Side-chain replacements in a nanobody against an ACB domain-containing protein

The target was an ACB domain-containing protein from Opisthokonta: MPSDAFEAAATKAKTLKDATNDQLLELYALYKQATIGDCNTSRPGMFDPKGGYKWDSWNKKKGISQAEAEKQYIAYVDSLFA

The starting binder was this nanobody, numbered sequentially along its chain: EVQLVESGGGVVQPGGSLRLSCAASGFTGSPLGMYWYRQAAGIERELIASITDDGITKYVDSVKGRFTISRDNSENTMYLQMNSLRAEDTGLYYCASITARFSEEVVIEQYWGQGTLVTVSS

In silico complex, binder last:
């Protein structure tokens, strides 16, 4: 399913340094939307703070096709290295 | 290095008020979220309040309406205003904070303070 360009971007993202919390959560969300699609799990309880941030970011991408999420992921990774 | 330092604990009568502070340092930017936990004797530490970096708050039912969490991102400081205190509020209060990090994948890390003691007694 994921393209060679997407896999290359994912590998490149692992070399990031000094990314902000928001940048990291955006990377996570686009990756999940591209590889799985719409968020398909239940939100963790309100007092599971680690899981809640990741779930909320992924769930915000709901409705974006996997192909479009791949494009956005690649572009976003490239923008972090500009 | 990330550090969280709580203050403001003390002895107070039932019905009284206290304001706890948690000063955070060593983060690159602001933490994602900040949290208050409490631990009474013989009980596991429980999360009682949370606040996100954009100010969204959540509370457990036992403190709703009595406790207010807030944060000052310019000072990287979180507060817990505790009103209408009860004996069952006695315990050690910890702040915690979380941030995202990329290693093999995006992970969320949690950091803890040392705790500040609150005693509610006549």
């Amino acid at each position: 399913m994921p393209s060679d360009a997407f896999e290359a971007a994912a590998t490149k993202a692992k070399t990031l340094k000094d990314a902000t919390n928001d940048q990291l959560l955006e990377l996570y969300a686009l990756y999940k939307q591209a590889t799985i699609g719409d968020c398909n799990t239940s939100r963790p309880g309100m007092f599971d703070p680690k899981g809640g941030y990741k779930w909320d970011s992924w769930n915000k991408k709901k409705g974006i096709s996997q192909a479009e999420a791949e494009k956005q992921y690649i572009a976003y990774v490239d923008s972090l290295f500009a | 290095e990330v550090q969280l330092v709580e203050s403001g604990g003390g002895v107070v009568q039932p019905g009284g008020s206290l304001r706890l502070s948690c000063a955070a340092s060593g983060f690159t930017g602001s933490p994602l979220g900040m949290y208050w936990y409490r631990q009474a004797a013989g009980i596991e530490r429980e999360l009682i309040a949370s606040i996100t970096d954009d100010g969204i708050t959540k509370y457990v039912d036992s403190v709703k309406g009595r406790f207010t969490i807030s944060r000052d991102n310019s000072e990287n400081t979180m507060y817990l205003q505790m009103n209408s205190l009860r004996a069952e509020d006695t315990g050690l209060y910890y702040c915690a904070s979380i941030t995202a990090r990329f290693s093999e994948e995006v992970v969320i890390e949690q950091y803890w303070g040392q705790g500040t003691l609150v005693t509610v007694s006549s």

All structures and binding outcomes here came from computed predictions, and none was measured.

Mutant 1. A100K and I108V changed CDR3 of the starting binder, which served as the reference, meaning the best design so far. Ala100 had touched target Asn21 and Leu24, with a backbone hydrogen bond to Asn21, while Ile108 had rested against target Lys50 and Lys54. The pair was predicted to make a looser binder and was dropped. The mutant could not be placed reliably on the target. Crowding by lysine or lost packing from the shorter valine could have been responsible.

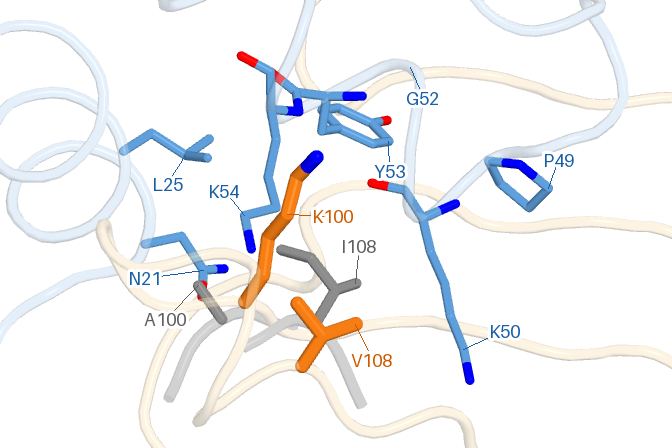
A100K and I108V are laid onto the reference pose near target Asn21, Lys50 and Lys54, with old side chains gray, new ones orange and target residues blue. Here and below, any dashes link polar atoms that lie close in one sampled model; the description keeps to bonds found in a majority of the models.

Mutant 2. G33F enlarged a CDR1 glycine that had grazed target Tyr53, and F102V shortened a CDR3 side chain that had lain against target Ala13, Lys14, Leu24 and Leu27. This form was modelled to grip less tightly than the reference and was set aside. Its position on the target was uncertain. The added ring may have lacked room, or valine may have covered too little of the helical patch.

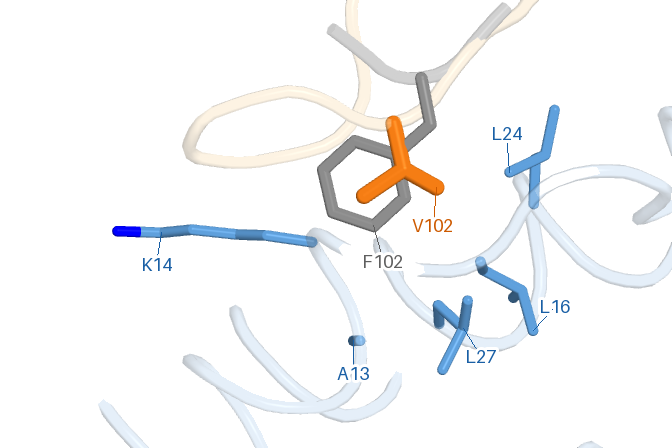
F102V is shown with target Ala13, Lys14, Leu24 and Leu27.

Mutant 3. I108L moved the branch point of the binder side chain beside target Lys50 and Lys54. Predicted affinity stayed about where it was, and the reference kept Ile108. Leucine preserved both contacts and also reached target Tyr53. Lysine offers a hydrocarbon stem below its charged tip, which probably suited either aliphatic isomer.

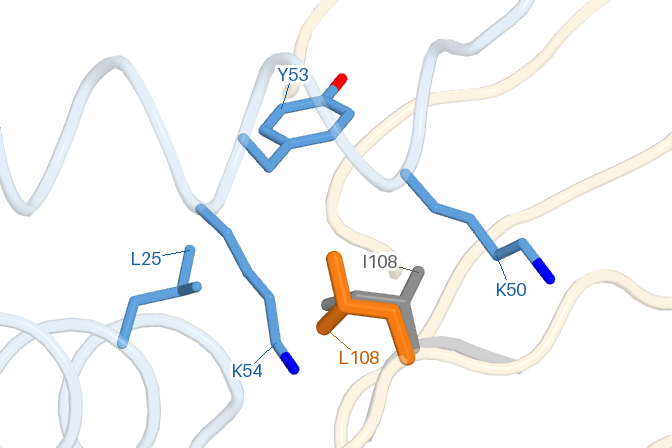
I108L is shown with target Leu25, Lys50, Tyr53 and Lys54.

Mutant 4. F102I replaced the binder ring that had touched target Ala13, Lys14, Leu24 and Leu27. The computed effect was favorable for binding, and this mutant became the reference. Ile102 kept these contacts except the one with target Leu27. The contacts alone did not explain the gain, but isoleucine may have fitted this largely nonpolar patch more comfortably than a flat ring.

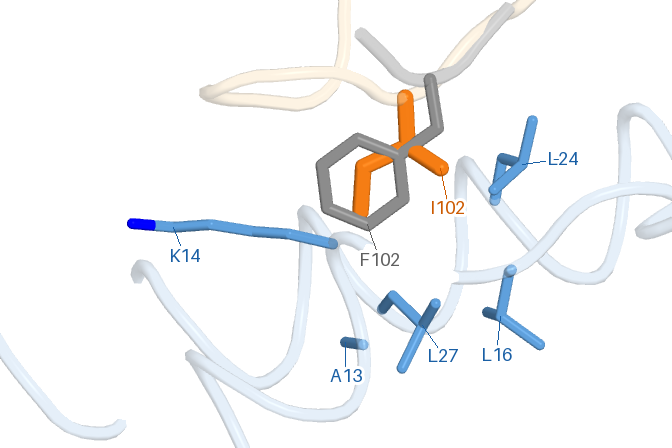
F102I is shown with target Ala13, Lys14, Leu24 and Leu27.

Mutant 5. L32N was combined with I108Y. Binder Leu32, in CDR1, had nestled against target Asn21, Leu25 and Tyr53, with a backbone hydrogen bond to Tyr53, and Ile108 had met target Lys50 and Lys54. The pair was predicted to leave a far poorer binder than the reference and was discarded. No dependable complex emerged. Asparagine may have been too polar for the leucine's site, or tyrosine too bulky for the isoleucine's.

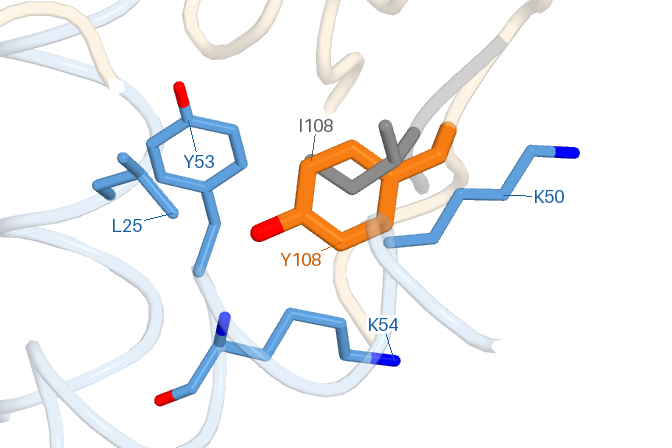
I108Y is shown with target Leu25, Lys50, Tyr53 and Lys54.

Mutant 6. L32V shortened the same leucine, and D53G removed a CDR2 carboxylate that had sat near the like charge of target Asp22. Together they were expected to make a much looser binder, so the reference stood. The new contacts could not be assigned. Any relief of repulsion was apparently outweighed, perhaps by valine's shorter reach or by the flexibility glycine gives a loop.

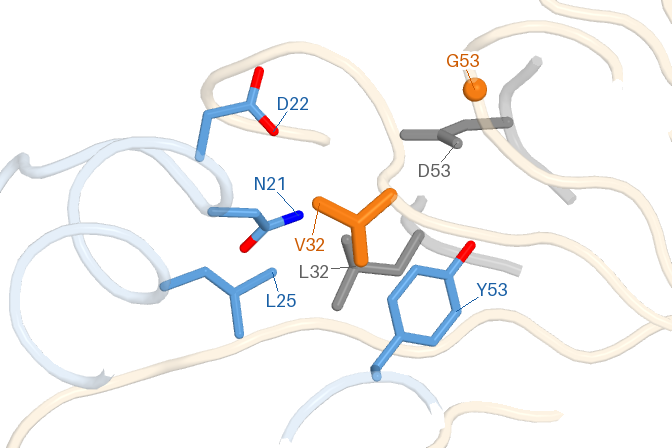
L32V and D53G are shown with target Asn21, Asp22, Leu25 and Tyr53.

Mutant 7. I102S put a small polar residue where the binder's isoleucine had contacted target Ala13, Lys14 and Leu24. This form was predicted to grip far less tightly than the reference and was not kept. Although it had no trustworthy bound arrangement, the single replacement tied the loss to binder position 102. Serine probably offered too little nonpolar surface to cover the patch.

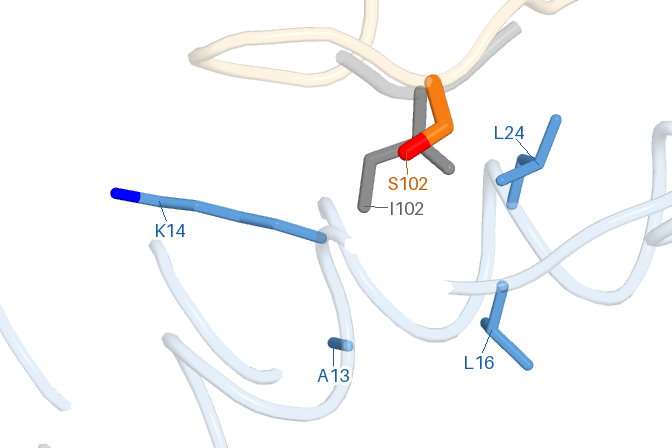
I102S is shown with target Ala13, Lys14, Leu16 and Leu24.

Mutant 8. R101I and I108Y both altered CDR3, where Arg101 had only brushed target Leu24 and Ile108 had leaned on target Lys50 and Lys54. Computed affinity fell sharply, leaving the reference in place. The binding geometry was unresolved. Tyrosine at binder position 108 had now accompanied two large losses, which suggested a poor fit for the ring, although neither mutant isolated it.

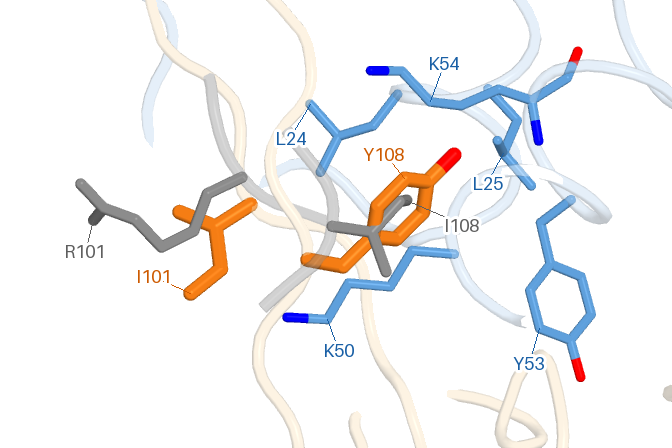
R101I and I108Y are shown with target Leu24, Lys50, Tyr53 and Lys54.

Mutant 9. Y35W enlarged the CDR1 ring resting on target Pro49, while I102V trimmed the side chain against target Ala13, Lys14 and Leu24. The predicted effect was strongly unfavorable for binding, and neither replacement was retained. No reliable placement was found. Valine at binder position 102 had also accompanied a loss in mutant 2 and may have been too small, but crowding by tryptophan was also plausible.

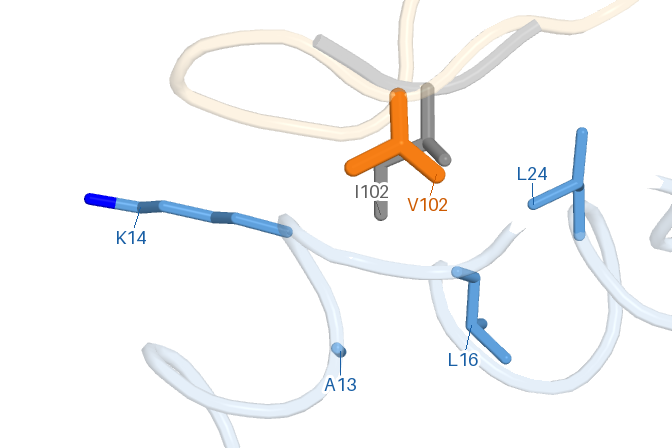
I102V is shown with target Ala13, Lys14, Leu16 and Leu24.

Mutant 10. K58V came with A100Y. Binder Lys58, in CDR2, had touched target Met46, and Ala100 had sat against target Asn21 and Leu24, with a backbone hydrogen bond to Asn21. The pair was predicted to leave a much poorer binder, and the reference was unchanged. The mutant's contacts were too uncertain to read. As in mutant 1, a large residue may not have fitted at binder position 100, though losing Lys58 could also have mattered.

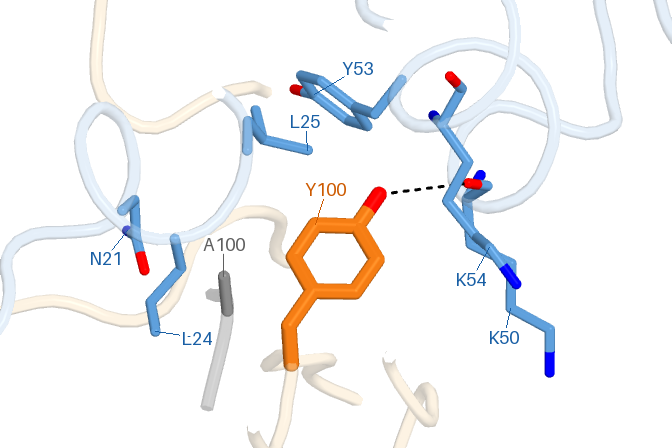
A100Y is shown with target Asn21, Leu24, Leu25 and Tyr53.

Mutant 11. T99S and R101V changed CDR3, where Thr99 had hydrogen-bonded to target Asn21 and Arg101 had skimmed target Leu24. They were predicted to make a tighter binder, and both entered the reference. Ser99 kept the bond, and Val101 remained peripheral. Elsewhere, target Tyr53 lost its backbone hydrogen bond with binder Leu32 and gained hydrogen bonding, partly through backbone, with binder Asp53. The smaller residues may have let the loops settle differently, but neither could be credited alone.

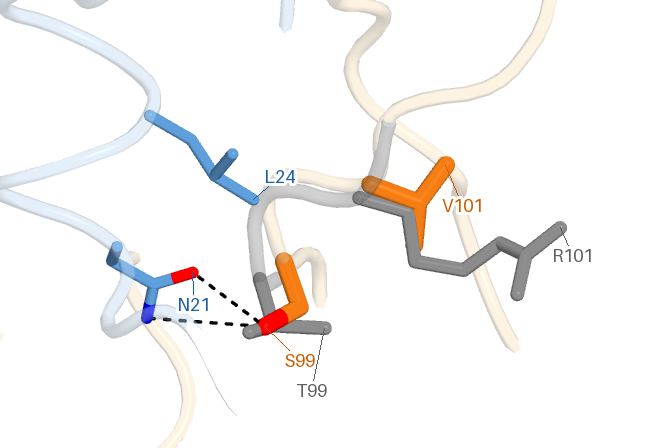
T99S and R101V are shown with target Asn21 and Leu24.

Mutant 12. Y35F removed the hydroxyl from the binder ring on target Pro49, and I98T added polarity at a CDR3 site then touching target Lys50 and Tyr53. This form was modelled to grip less tightly than the reference and was dropped. Phe35 still met target Pro49, while Thr98 met that proline instead of its former partners. Target Tyr53 switched its hydrogen bonding from binder Asp53 back to Leu32. Lost nonpolar packing at binder position 98 was a plausible but unisolated cause.

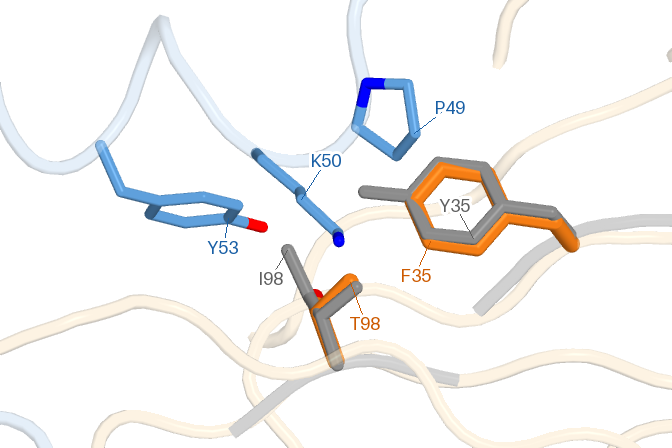
Y35F and I98T are shown with target Pro49, Lys50 and Tyr53.

Mutant 13. E104I replaced a CDR3 glutamate that had formed a salt bridge with target Lys14. Predicted affinity fell, so the reference kept Glu104. Isoleucine made only glancing contact with the lysine. The likely cost was the lost charge pair, with little packing gained in return.

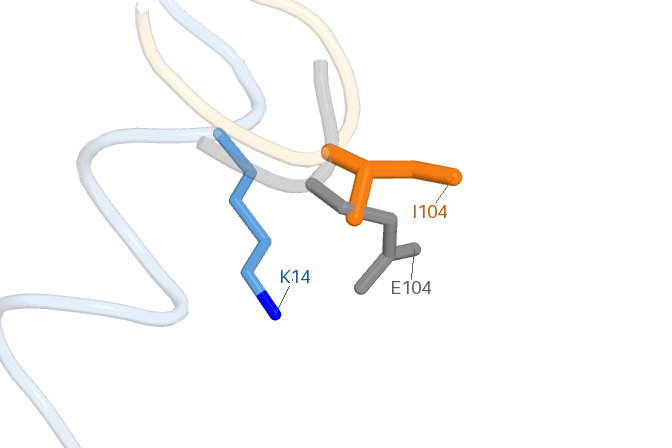
E104I is shown with target Lys14.

Mutant 14. Y35F was paired with I108N, changing binder residues that had contacted target Pro49 and target Lys50 and Lys54, respectively. The computed effect was highly unfavorable for binding, and the reference stood. No credible bound structure resulted. Since Phe35 had preserved its contact in mutant 12, suspicion fell more on the polar asparagine, although the two effects were not separated.

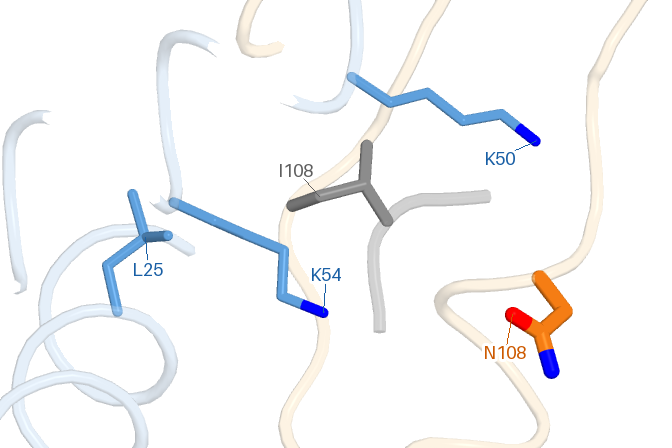
I108N is laid onto the reference pose near target Leu25, Lys50 and Lys54.

Mutant 15. S99T restored threonine where binder Ser99 had hydrogen-bonded to target Asn21, and Q110M replaced a CDR3 glutamine at the fringe of target Pro49 and Lys50. The pair was predicted to leave a poorer binder than the reference and was set aside. Local contacts persisted, but binder Ile98 lost target Lys50, and target Tyr53 again traded hydrogen bonding with binder Asp53 for Leu32. This reversal of the shift in mutant 11 hinted that threonine's methyl group affected loop seating, though methionine may have contributed.

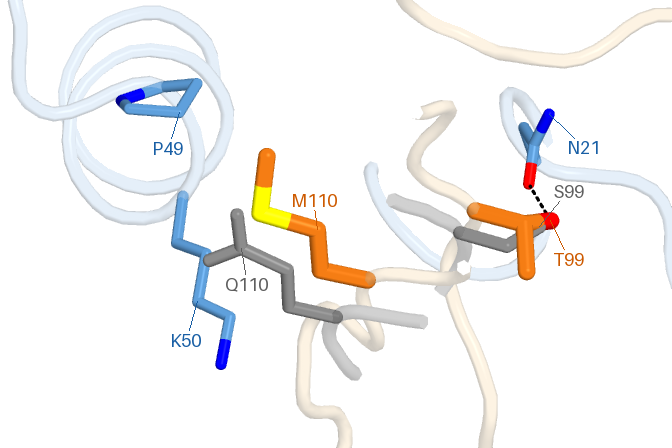
S99T and Q110M are shown with target Asn21, Pro49 and Lys50.

Mutant 16. S30R placed a long, charged side chain on a CDR1 residue that had made a backbone hydrogen bond to target Asn21. It was expected to make the binder neither appreciably tighter nor looser, and the reference kept serine. The bond survived, while binder Thr28 and Ile98 gained contact with target Thr20 and Pro49, respectively. A backbone interaction probably depended little on the side chain.

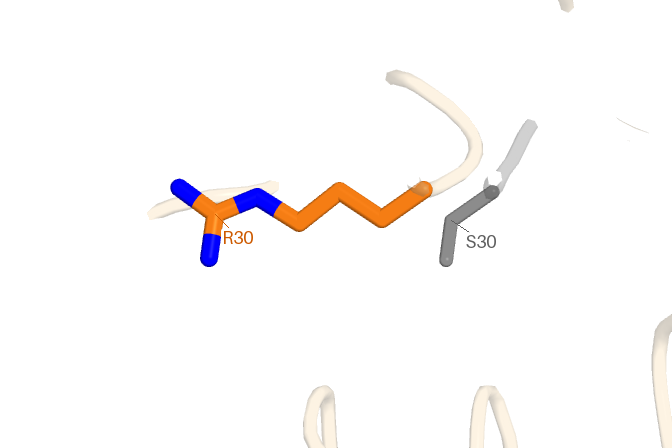
S30R is shown with no target residue close enough to be drawn.

Mutant 17. S30T and Y35V changed CDR1, where Ser30 had made that backbone bond and Tyr35 had rested on target Pro49. This form was predicted to grip more tightly and became the reference. Both contacts remained, and binder framework residue Leu47 also reached target Pro49. Binder Asp53 moved its hydrogen bonding from target Tyr53 to Asn21, binder Ser99 lost its bond to that asparagine, and binder Leu32 regained its backbone bond to that tyrosine. The compact valine may have let the proline approach the framework, though threonine's share was unknown.

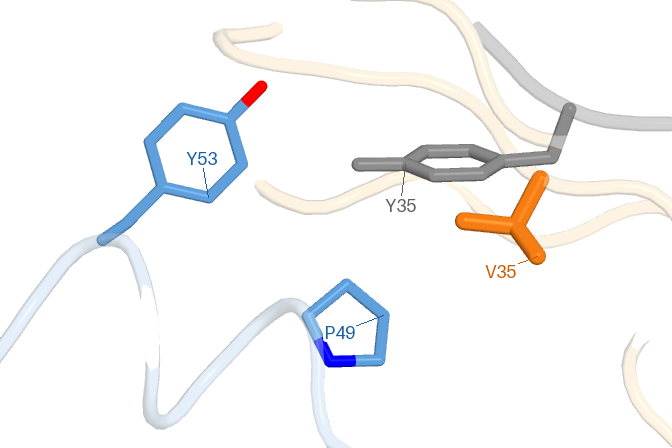
Y35V is shown with target Pro49 and Tyr53.

Mutant 18. D53S replaced the binder aspartate that was now hydrogen-bonded to target Asn21. Computed affinity fell, and the reference kept Asp53. Serine found no consistent partner. Binder Ala100 regained its contact and backbone bond with target Asn21, but binder Ile102, Glu105 and Val106 lost target Leu16, Tyr31 and Leu27, respectively. The aspartate's bond may have held the nanobody at an angle that suited CDR3 packing.

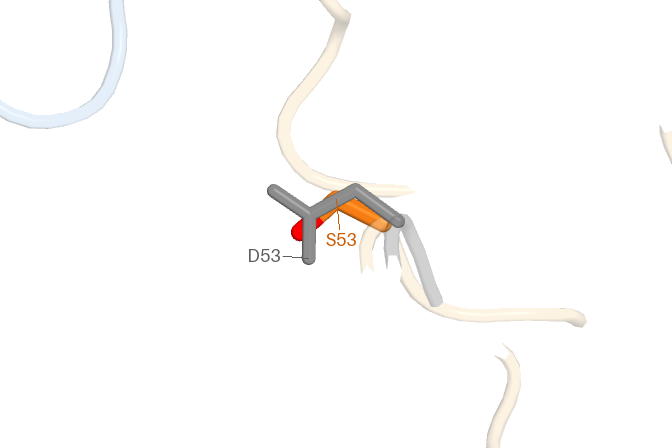
D53S is shown with the old binder laid onto the new pose and no target residue close enough to be drawn.

The best design overall was mutant 17, which carried S30T, Y35V, T99S, R101V and F102I. It ranked far above the start in predicted binding, and its interface was modelled with moderate confidence.

Its sequence was: EVQLVESGGGVVQPGGSLRLSCAASGFTGTPLGMVWYRQAAGIERELIASITDDGITKYVDSVKGRFTISRDNSENTMYLQMNSLRAEDTGLYYCASISAVISEEVVIEQYWGQGTLVTVSS

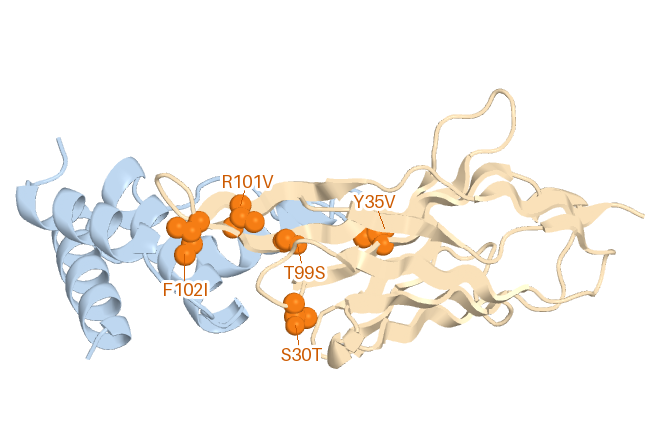
The whole final complex is shown with the target pale blue, the binder pale orange and the side chains that differ from the start as orange spheres.

Against this target, the predictions favored medium-sized aliphatic side chains on the helical surfaces. The clearest case was binder position 102, facing target Lys14, Leu16 and Leu24, where isoleucine outranked phenylalanine and serine fared far worse. Binder position 108, beside target Tyr28, Tyr53 and Lys54 in the final model, accepted isoleucine or leucine. Binder Leu32, Ile98, Ala100 and Val106 extended the nonpolar face, while Val35 and Leu47 met target Pro49.

The predictions also favored acidic residues at binder positions 104 and 53, for a salt bridge to target Lys14 and a hydrogen bond to target Asn21, respectively. Binder Ser99 with Val101, and Thr30 with Val35, were supported only as pairs, and position 30 also tolerated arginine.

The clearest things to avoid were a small polar residue at binder position 102 and the loss of either acid. Less certainly, because the evidence came from paired replacements, the predictions disfavored bulk at binder positions 33 and 100, tryptophan at 35, shorter or polar residues at 32 and 98, valine at 102, and valine, tyrosine or asparagine at 108.